Biochemist: Which surface of the target does this nanobody cover? The target is cystatin-B-like isoform X1 from Megalobrama amblycephala.

Target sequence: MIWICFIIKVSLVGAFNTDRLPDNTVYFIQDLITSTMNTECGVGAWTTEKVVTPEEKKICHEVKSDIEKMVGANLKAYIPLSFRIQIVAGTKHLVKVYVGVNKCVHAMIYQALPCNGEKLTVTGVQHPKTASEPLIPFGH

Starting nanobody: QVQLQESGGGLVQAGGSLRLSCAASGNISSDEDIGWYRQAPGKEREFVAAIYEFDITNYADSVKGRFTISRDNAKNTVYLQMNSLKPEDTAVYYCASGDYNYWGQGTQVTVSS

Co-folded model of the target and the binder:
């Protein structure tokens, strides 16, 4: 199993011409490869913490109301700061969102595969957190 | 289109200080998220600090309390003030925009024991 997943990953990397991709795409691809090579096939390791991208900001804003429900409050300040991802059957997004008064929320967001419409589900929230608290995966 | 240029790296003794600069050219918004990353030989690039809209900041745990990120929008420049430097802070330091489309060339920081 692990050898087959490794061969598939190497073949996929070799199929991409990274010299012609934007730097943020190359950085993301390289970190994704590192994450998947360090774990079992089908479930990648968590990436390191990264400053939010436009795509990650979009995800955070799409689930804002779901996060507010879980926090139990309307979040007047809502500024995504950073994220980590894990490739599963879909993608888990662990995000740090500034919510004002030196407080943050850590949220776990599951994104379904494209064949399932990439539906976003907030599966957990930790609050209050400070900005200095590291993004530590939680839940199952 | 934005281009980023790091400067201010160098050799410093442990316990010393350096200030890195990330100068941006082109139209960069005061809302643009700018982050600092570093890469030591044989290690993957890691997050150090970022500055966001309203000058909200985020720091890696390893540098909190020692490093300070700030911005001068009039100069289109983001600064990383690095105090109490340690040998493990030795790396090439890169600044990048929030979407990672714009990276600098890097500046070497070497901290001698």
């Amino acid at each position: 199993m692990i050898w087959i997943c490794f061969i598939i990953k190497v073949s996929l990397v070799g199929a991409f011409n990274t010299d012609r991709l934007p730097d943020n795409t190359v950085y993301f691809i390289q970190d994704l490869i590192t994450s998947t090579m360090n774990t079992e096939c089908g479930v990648g390791a968590w990436t390191t913490e990264k400053v939010v991208t436009p795509e990650e900001k979009k995800i955070c804003h799409e689930v804002k109301s779901d996060i507010e429900k879980m926090v139990g409050a309307n979040l007047k300040a809502y500024i995504p700061l950073s994220f980590r991802i894990q490739i599963v059957a879909g993608t888990k997004h662990l995000v740090k969102v500034y919510v004002g008064v030196n407080k943050c929320v850590h949220a776990m967001i599951y994104q379904a595969l494209p064949c399932n419409g990439e539906k976003l589900t907030v599966t957990g929230v930790q609050h209050p957190k400070t900005a200095s608290e590291p993004l530590i995966p939680f839940g199952h | 289109q934005v281009q980023l240029q790091e400067s201010g790296g160098g050799l410093v003794q442990a316990g010393g200080s350096l200030r890195l600069s990330c100068a941006a050219s082109g139209n960069i918004s005061s809302d643009e998220d700018i982050g600092w990353y570093r890469q030591a030989p044989g290690k993957e690039r890691e997050f150090v600090a970022a500055i966001y809209e309203f000058d909200i900041t985020n720091y890696a745990d390893s540098v909190k309390g020692r490093f300070t990120i700030s911005r001068d929008n009039a100069k289109n420049t983001v600064y990383l003030q690095m105090n109490s430097l340690k040998p493990e802070d030795t790396a090439v330091y890169y600044c990048a925009s929030g979407d990672y489309n714009y990276w600098g060339q890097g500046t070497q920081v070497t901290v001698s024991s």

Structural biologist: It covers strands around target Leu81, a loop carrying Val51, the adjoining helix and a patch near Asn24. All structures and outcomes here are computed from models of the interface, not measured. Numbering runs sequentially along each chain.

Biochemist: Binder Ile56 in CDR2 rests against target Leu81 and Tyr98. Does Ile56Leu leave affinity intact?

Structural biologist: No, predicted affinity drops, so isoleucine stays. Leucine keeps target Tyr98 but trades Leu81 for Ile79, suggesting that shape matters on this hydrophobic patch.

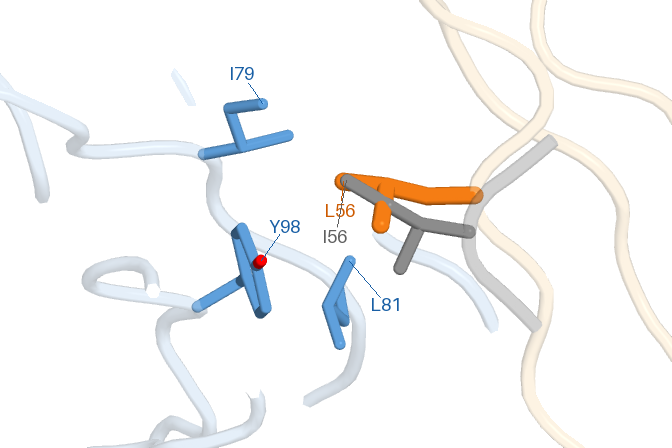
Ile56Leu near target Ile79, Leu81 and Tyr98, with the old side chain gray, the new orange and target residues blue. In every panel, a dashed line is a polar contact in that particular model; a bond that most other predictions lack is treated as absent in the text.

Biochemist: Binder Gly35 in CDR1 grazes target Val51. Is binding lower or higher after Gly35Ser?

Structural biologist: Higher in the prediction, making this the running best. Serine also only grazes Val51, so that contact doesn't explain the gain.

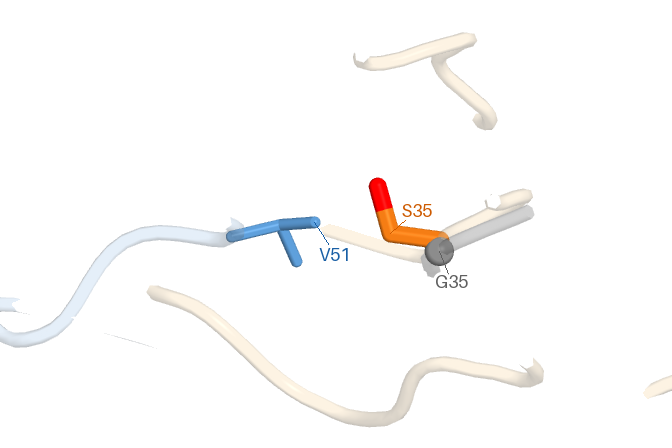
Gly35Ser beside target Val51.

Biochemist: Binder Tyr52 in CDR2 lies against target Leu81 and hydrogen-bonds to its backbone, while Asp99 in CDR3 now forms a salt bridge with target Lys57. Could Tyr52Trp with Asp99Asn cost some grip?

Structural biologist: Yes, the modelled grip loosens greatly. Tryptophan keeps the Leu81 contacts and adds target Val51, but asparagine offers Lys57 only a hydrogen bond. Binder Tyr37 loses its bond to Val51, and binder Phe47 and Asn58 lose target Glu49. Added bulk or lost charge could be responsible.

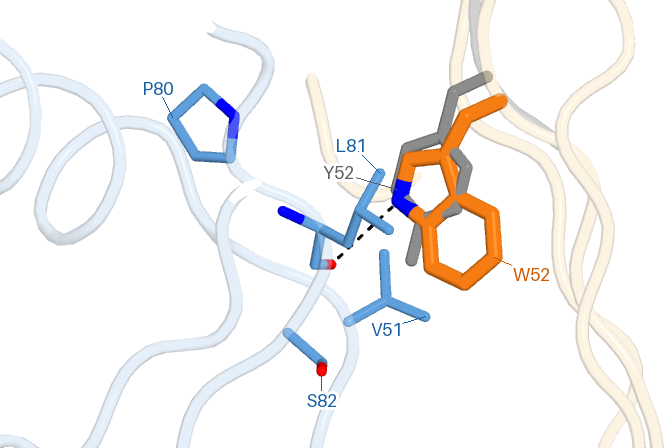
Tyr52Trp among target Val51, Pro80, Leu81 and Ser82.

Biochemist: Binder Asp33 in CDR1 also pairs with target Lys57. Is a design combining Asp33Glu with Tyr52Arg, at the Leu81 contact, tighter or looser than the running best?

Structural biologist: Far looser, by prediction. It has no reliable pose, so I cannot describe new contacts or apportion blame.

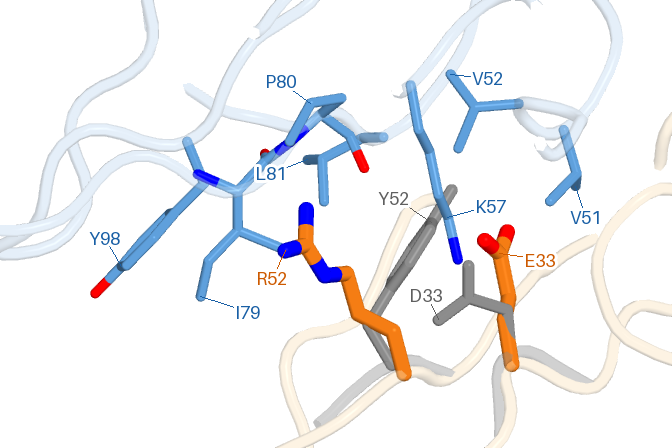
Tyr52Arg and Asp33Glu laid onto the earlier pose, near target Lys57, Ile79 and Leu81.

Biochemist: Tyr52Ile replaces that same ring, and Gly98Ile changes a CDR3 glycine that skims target Asn24 and Val52 through Pro54. Is my colleague right to suspect that together they bind more poorly?

Structural biologist: Yes, computed binding is much poorer, with no dependable placement. Losing the ring or crowding CDR3 might explain it.

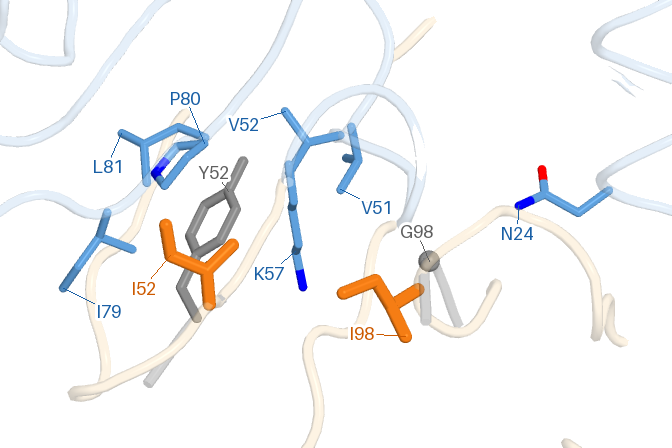
Tyr52Ile and Gly98Ile laid onto the earlier pose, near target Asn24, Val52 and Leu81.

Biochemist: Does Tyr52Gly alone, removing the side chain that meets target Leu81, leave affinity intact?

Structural biologist: No, predicted affinity falls sharply and the pose becomes uncertain. This isolated substitution suggests that the tyrosine anchors the binder to the strand.

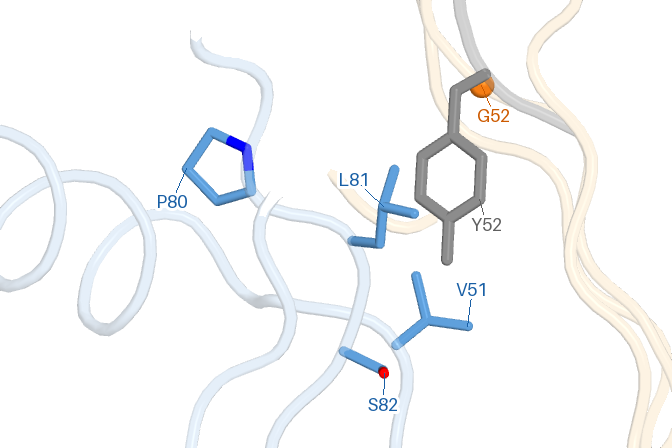
Tyr52Gly laid onto the earlier pose, near target Val51, Pro80, Leu81 and Ser82.

Biochemist: Binder Phe54 in CDR2 leans on target Ile79. Is binding lower or higher after Phe54Gly?

Structural biologist: Much lower in the model. Glycine makes no lasting contact, probably leaving Ile79 uncovered and the loop floppier.

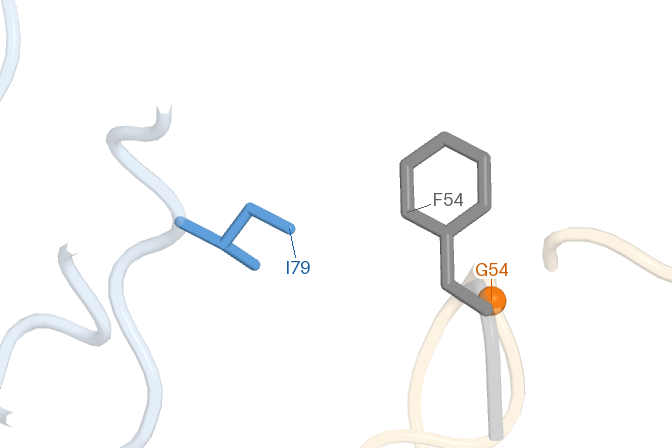
Phe54Gly beside target Ile79.

Biochemist: Binder Asn58 in CDR2 hydrogen-bonds to target Glu49, Ser82 and Lys96. Could Asn58His cost some grip?

Structural biologist: Yes, a great deal of predicted grip. Histidine bonds to target Glu49 and the Ala131 backbone, but loses Ser82 and merely rests against Lys96. Binder Ile56 also loses target Leu81. The ring apparently cannot reproduce the compact amide's arrangement of donor and acceptor.

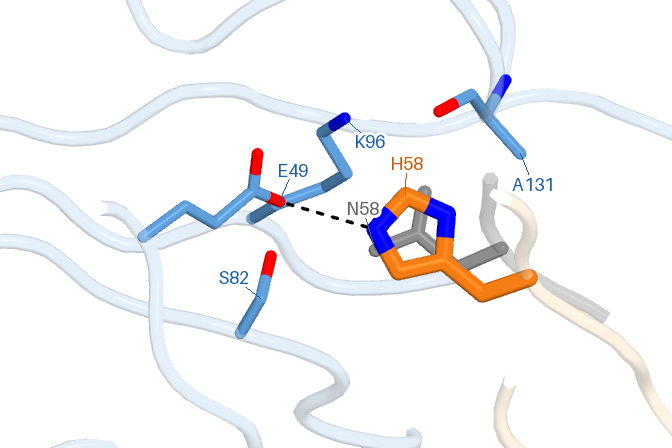
Asn58His among target Glu49, Ser82, Lys96 and Ala131.

Biochemist: In CDR3, Tyr100 now just brushes target Pro22, and Tyr102 has no stable partner. Is Tyr100Lys with Tyr102Met tighter or looser than the running best?

Structural biologist: Tighter, as computed, and both substitutions carry forward. Neither new residue holds onto the target, so the contacts leave the gain unexplained, and neither earns individual credit.

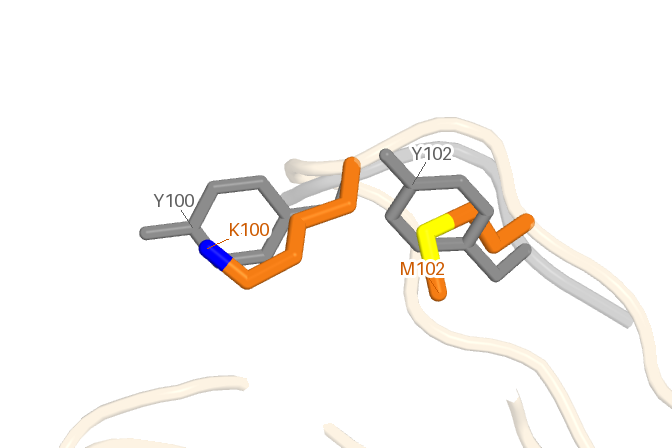
Tyr100Lys and Tyr102Met, with no target residue close enough to draw.

Biochemist: Binder Gly98 now lightly touches target Pro54. Is my colleague right to suspect that Gly98Lys binds more poorly?

Structural biologist: No, it is predicted to bind more strongly and becomes the running best. Lysine settles against target Val51, plausibly using the hydrocarbon part of its side chain.

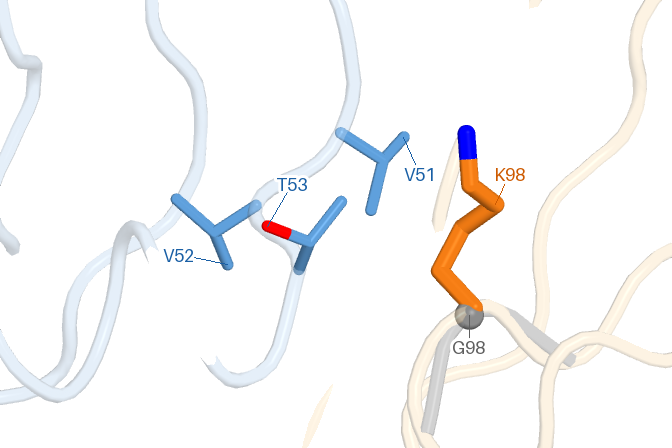
Gly98Lys near target Val51, Val52 and Thr53.

Biochemist: In CDR2, Ile56 covers target Leu81 and Tyr98, while Tyr59 grazes target Glu49. Does Ile56Ser with Tyr59Leu leave affinity intact?

Structural biologist: No, expected affinity drops steeply, and no convincing pose emerges. Serine may be too small and polar for that patch, though Tyr59Leu could contribute.

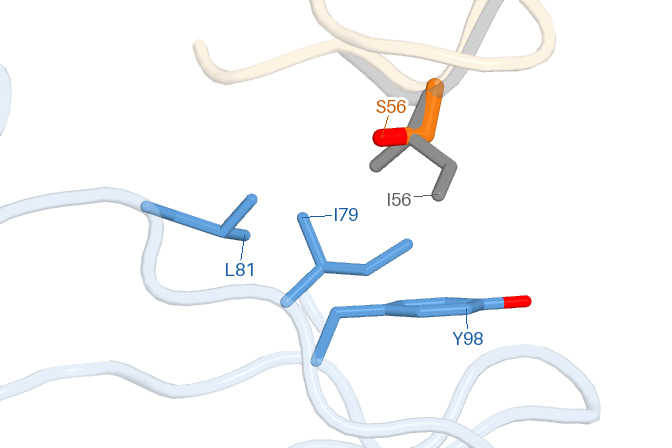
Ile56Ser laid onto the earlier pose, near target Ile79, Leu81 and Tyr98.

Biochemist: Is binding lower or higher after Tyr59Met, beside target Glu49, together with Asp99Leu, at the salt bridge to target Lys57?

Structural biologist: Far lower, by prediction. Methionine finds no consistent contact, and leucine lies against target Pro54 and Lys57 without pairing the charge. The missing salt bridge is a likely cause, but it isn't isolated.

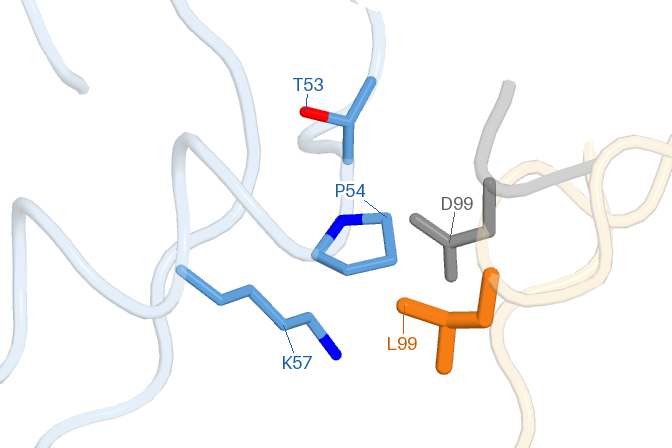
Asp99Leu near target Thr53, Pro54 and Lys57.

Biochemist: Binder Ser35 still only skims target Val51. Could reverting it with Ser35Gly cost some grip?

Structural biologist: Yes, the modelled grip loosens, so serine stays. Glycine loses even that faint contact. Serine may support the binder's local structure, which would fit the results in both directions.

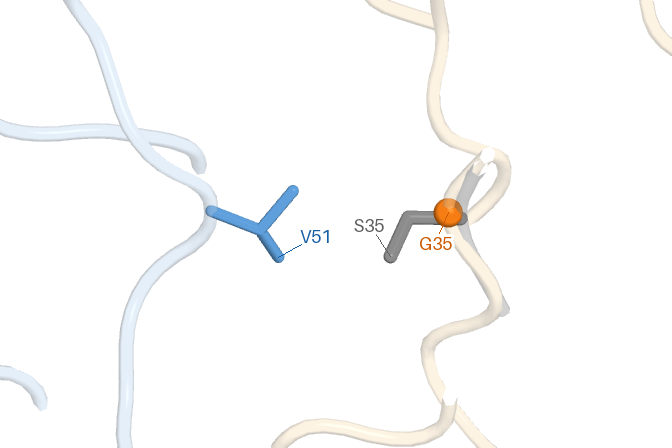
Ser35Gly beside target Val51.

Biochemist: Neither Ser29 in CDR1 nor Asn101 in CDR3 now has a steady target partner. Is Ser29Asp with Asn101Gly tighter or looser than the running best?

Structural biologist: Neither; predicted affinity is about the same, and the pair isn't kept. The new residues also make no lasting contact, which probably explains the indifference.

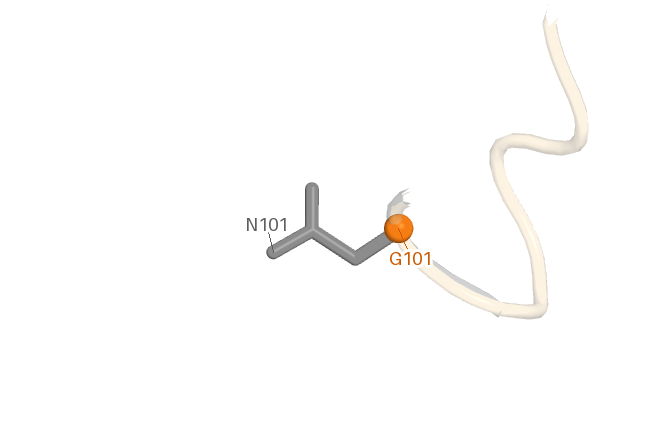
Asn101Gly, with no target residue close enough to draw.

Biochemist: Tyr52Phe removes the hydroxyl from the binder residue bonded to target Leu81. Is my colleague right to suspect poorer binding?

Structural biologist: Yes, computed binding is poorer, though the loss is smaller than with glycine. Phenylalanine contacts target Val51 and Leu81 but lacks the backbone hydrogen bond, suggesting that ring and hydroxyl both contribute.

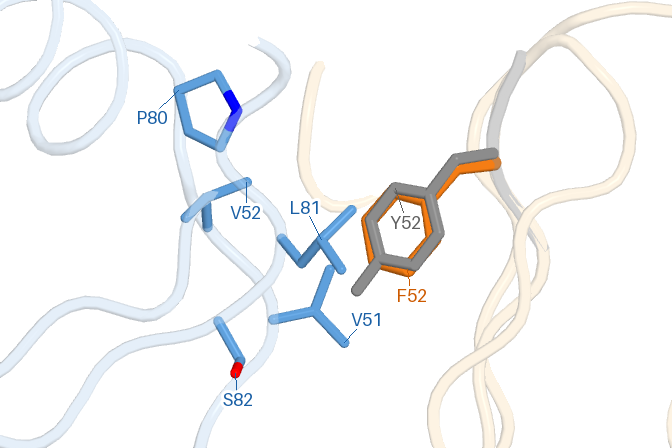
Tyr52Phe among target Val51, Val52, Pro80, Leu81 and Ser82.

Biochemist: Binder Asn58 still bonds to target Glu49, Ser82 and Lys96. Does Asn58Lys leave affinity intact?

Structural biologist: No, predicted affinity plunges. Lysine gains a salt bridge to Glu49 and touches Ser82, but the hydrogen-bond network goes. Binder Tyr37 also loses target Val51, and binder Phe47 loses Glu49. As with histidine, a larger residue seems to fit badly.

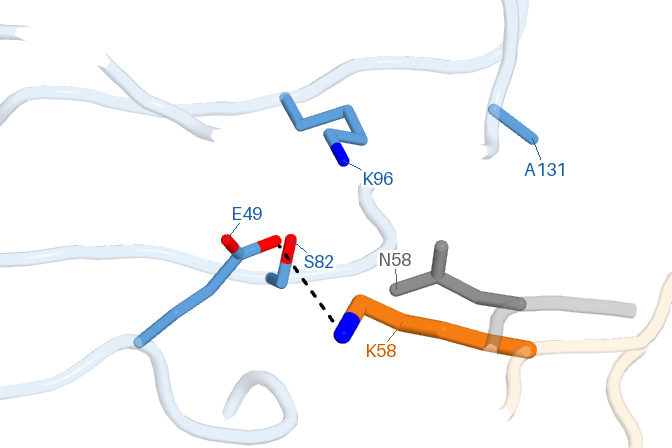
Asn58Lys among target Glu49, Ser82, Lys96 and Ala131.

Biochemist: Which design is best overall?

Structural biologist: The one carrying Gly35Ser, Gly98Lys, Tyr100Lys and Tyr102Met. Its predicted binding is far better than the starting design's, and its interface is confidently modelled.

Final sequence: QVQLQESGGGLVQAGGSLRLSCAASGNISSDEDISWYRQAPGKEREFVAAIYEFDITNYADSVKGRFTISRDNAKNTVYLQMNSLKPEDTAVYYCASKDKNMWGQGTQVTVSS

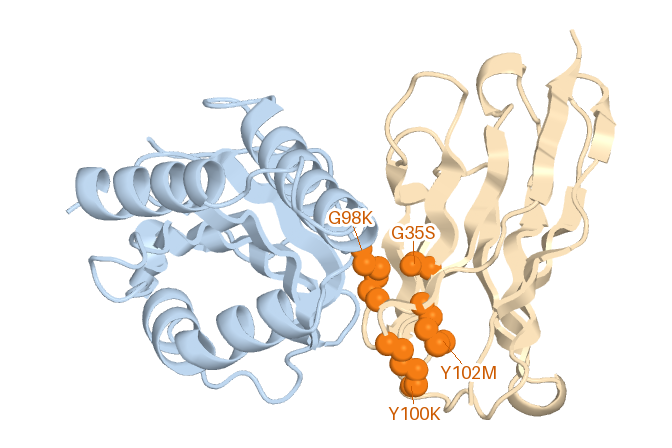
The final complex, with the target pale blue, the binder pale orange and side chains that differ from the start as orange spheres.

Biochemist: What does this target want from a binder?

Structural biologist: The predictions favor a closely fitted CDR2. That means the ring and hydroxyl of Tyr52 at target Leu81, hydrophobic Phe54 on target Ile79, beta-branched Ile56 over target Leu81 and Tyr98, and the small amide of Asn58 among target Glu49, Ser82 and Lys96.

Around that core, the favored design pairs acidic Asp33 and Asp99 with target Lys57, and sets framework Tyr37 and Phe47, plus the long side chain of Lys98, against target Val51. Binder Ser35 and the Lys100 and Met102 pair are favored for less evident reasons.

The models argue against stripping the aromatic side chains from binder positions 52 and 54, reshaping 56 or enlarging 58. Neutralizing Asp99 also looks risky, although that evidence comes only from paired substitutions.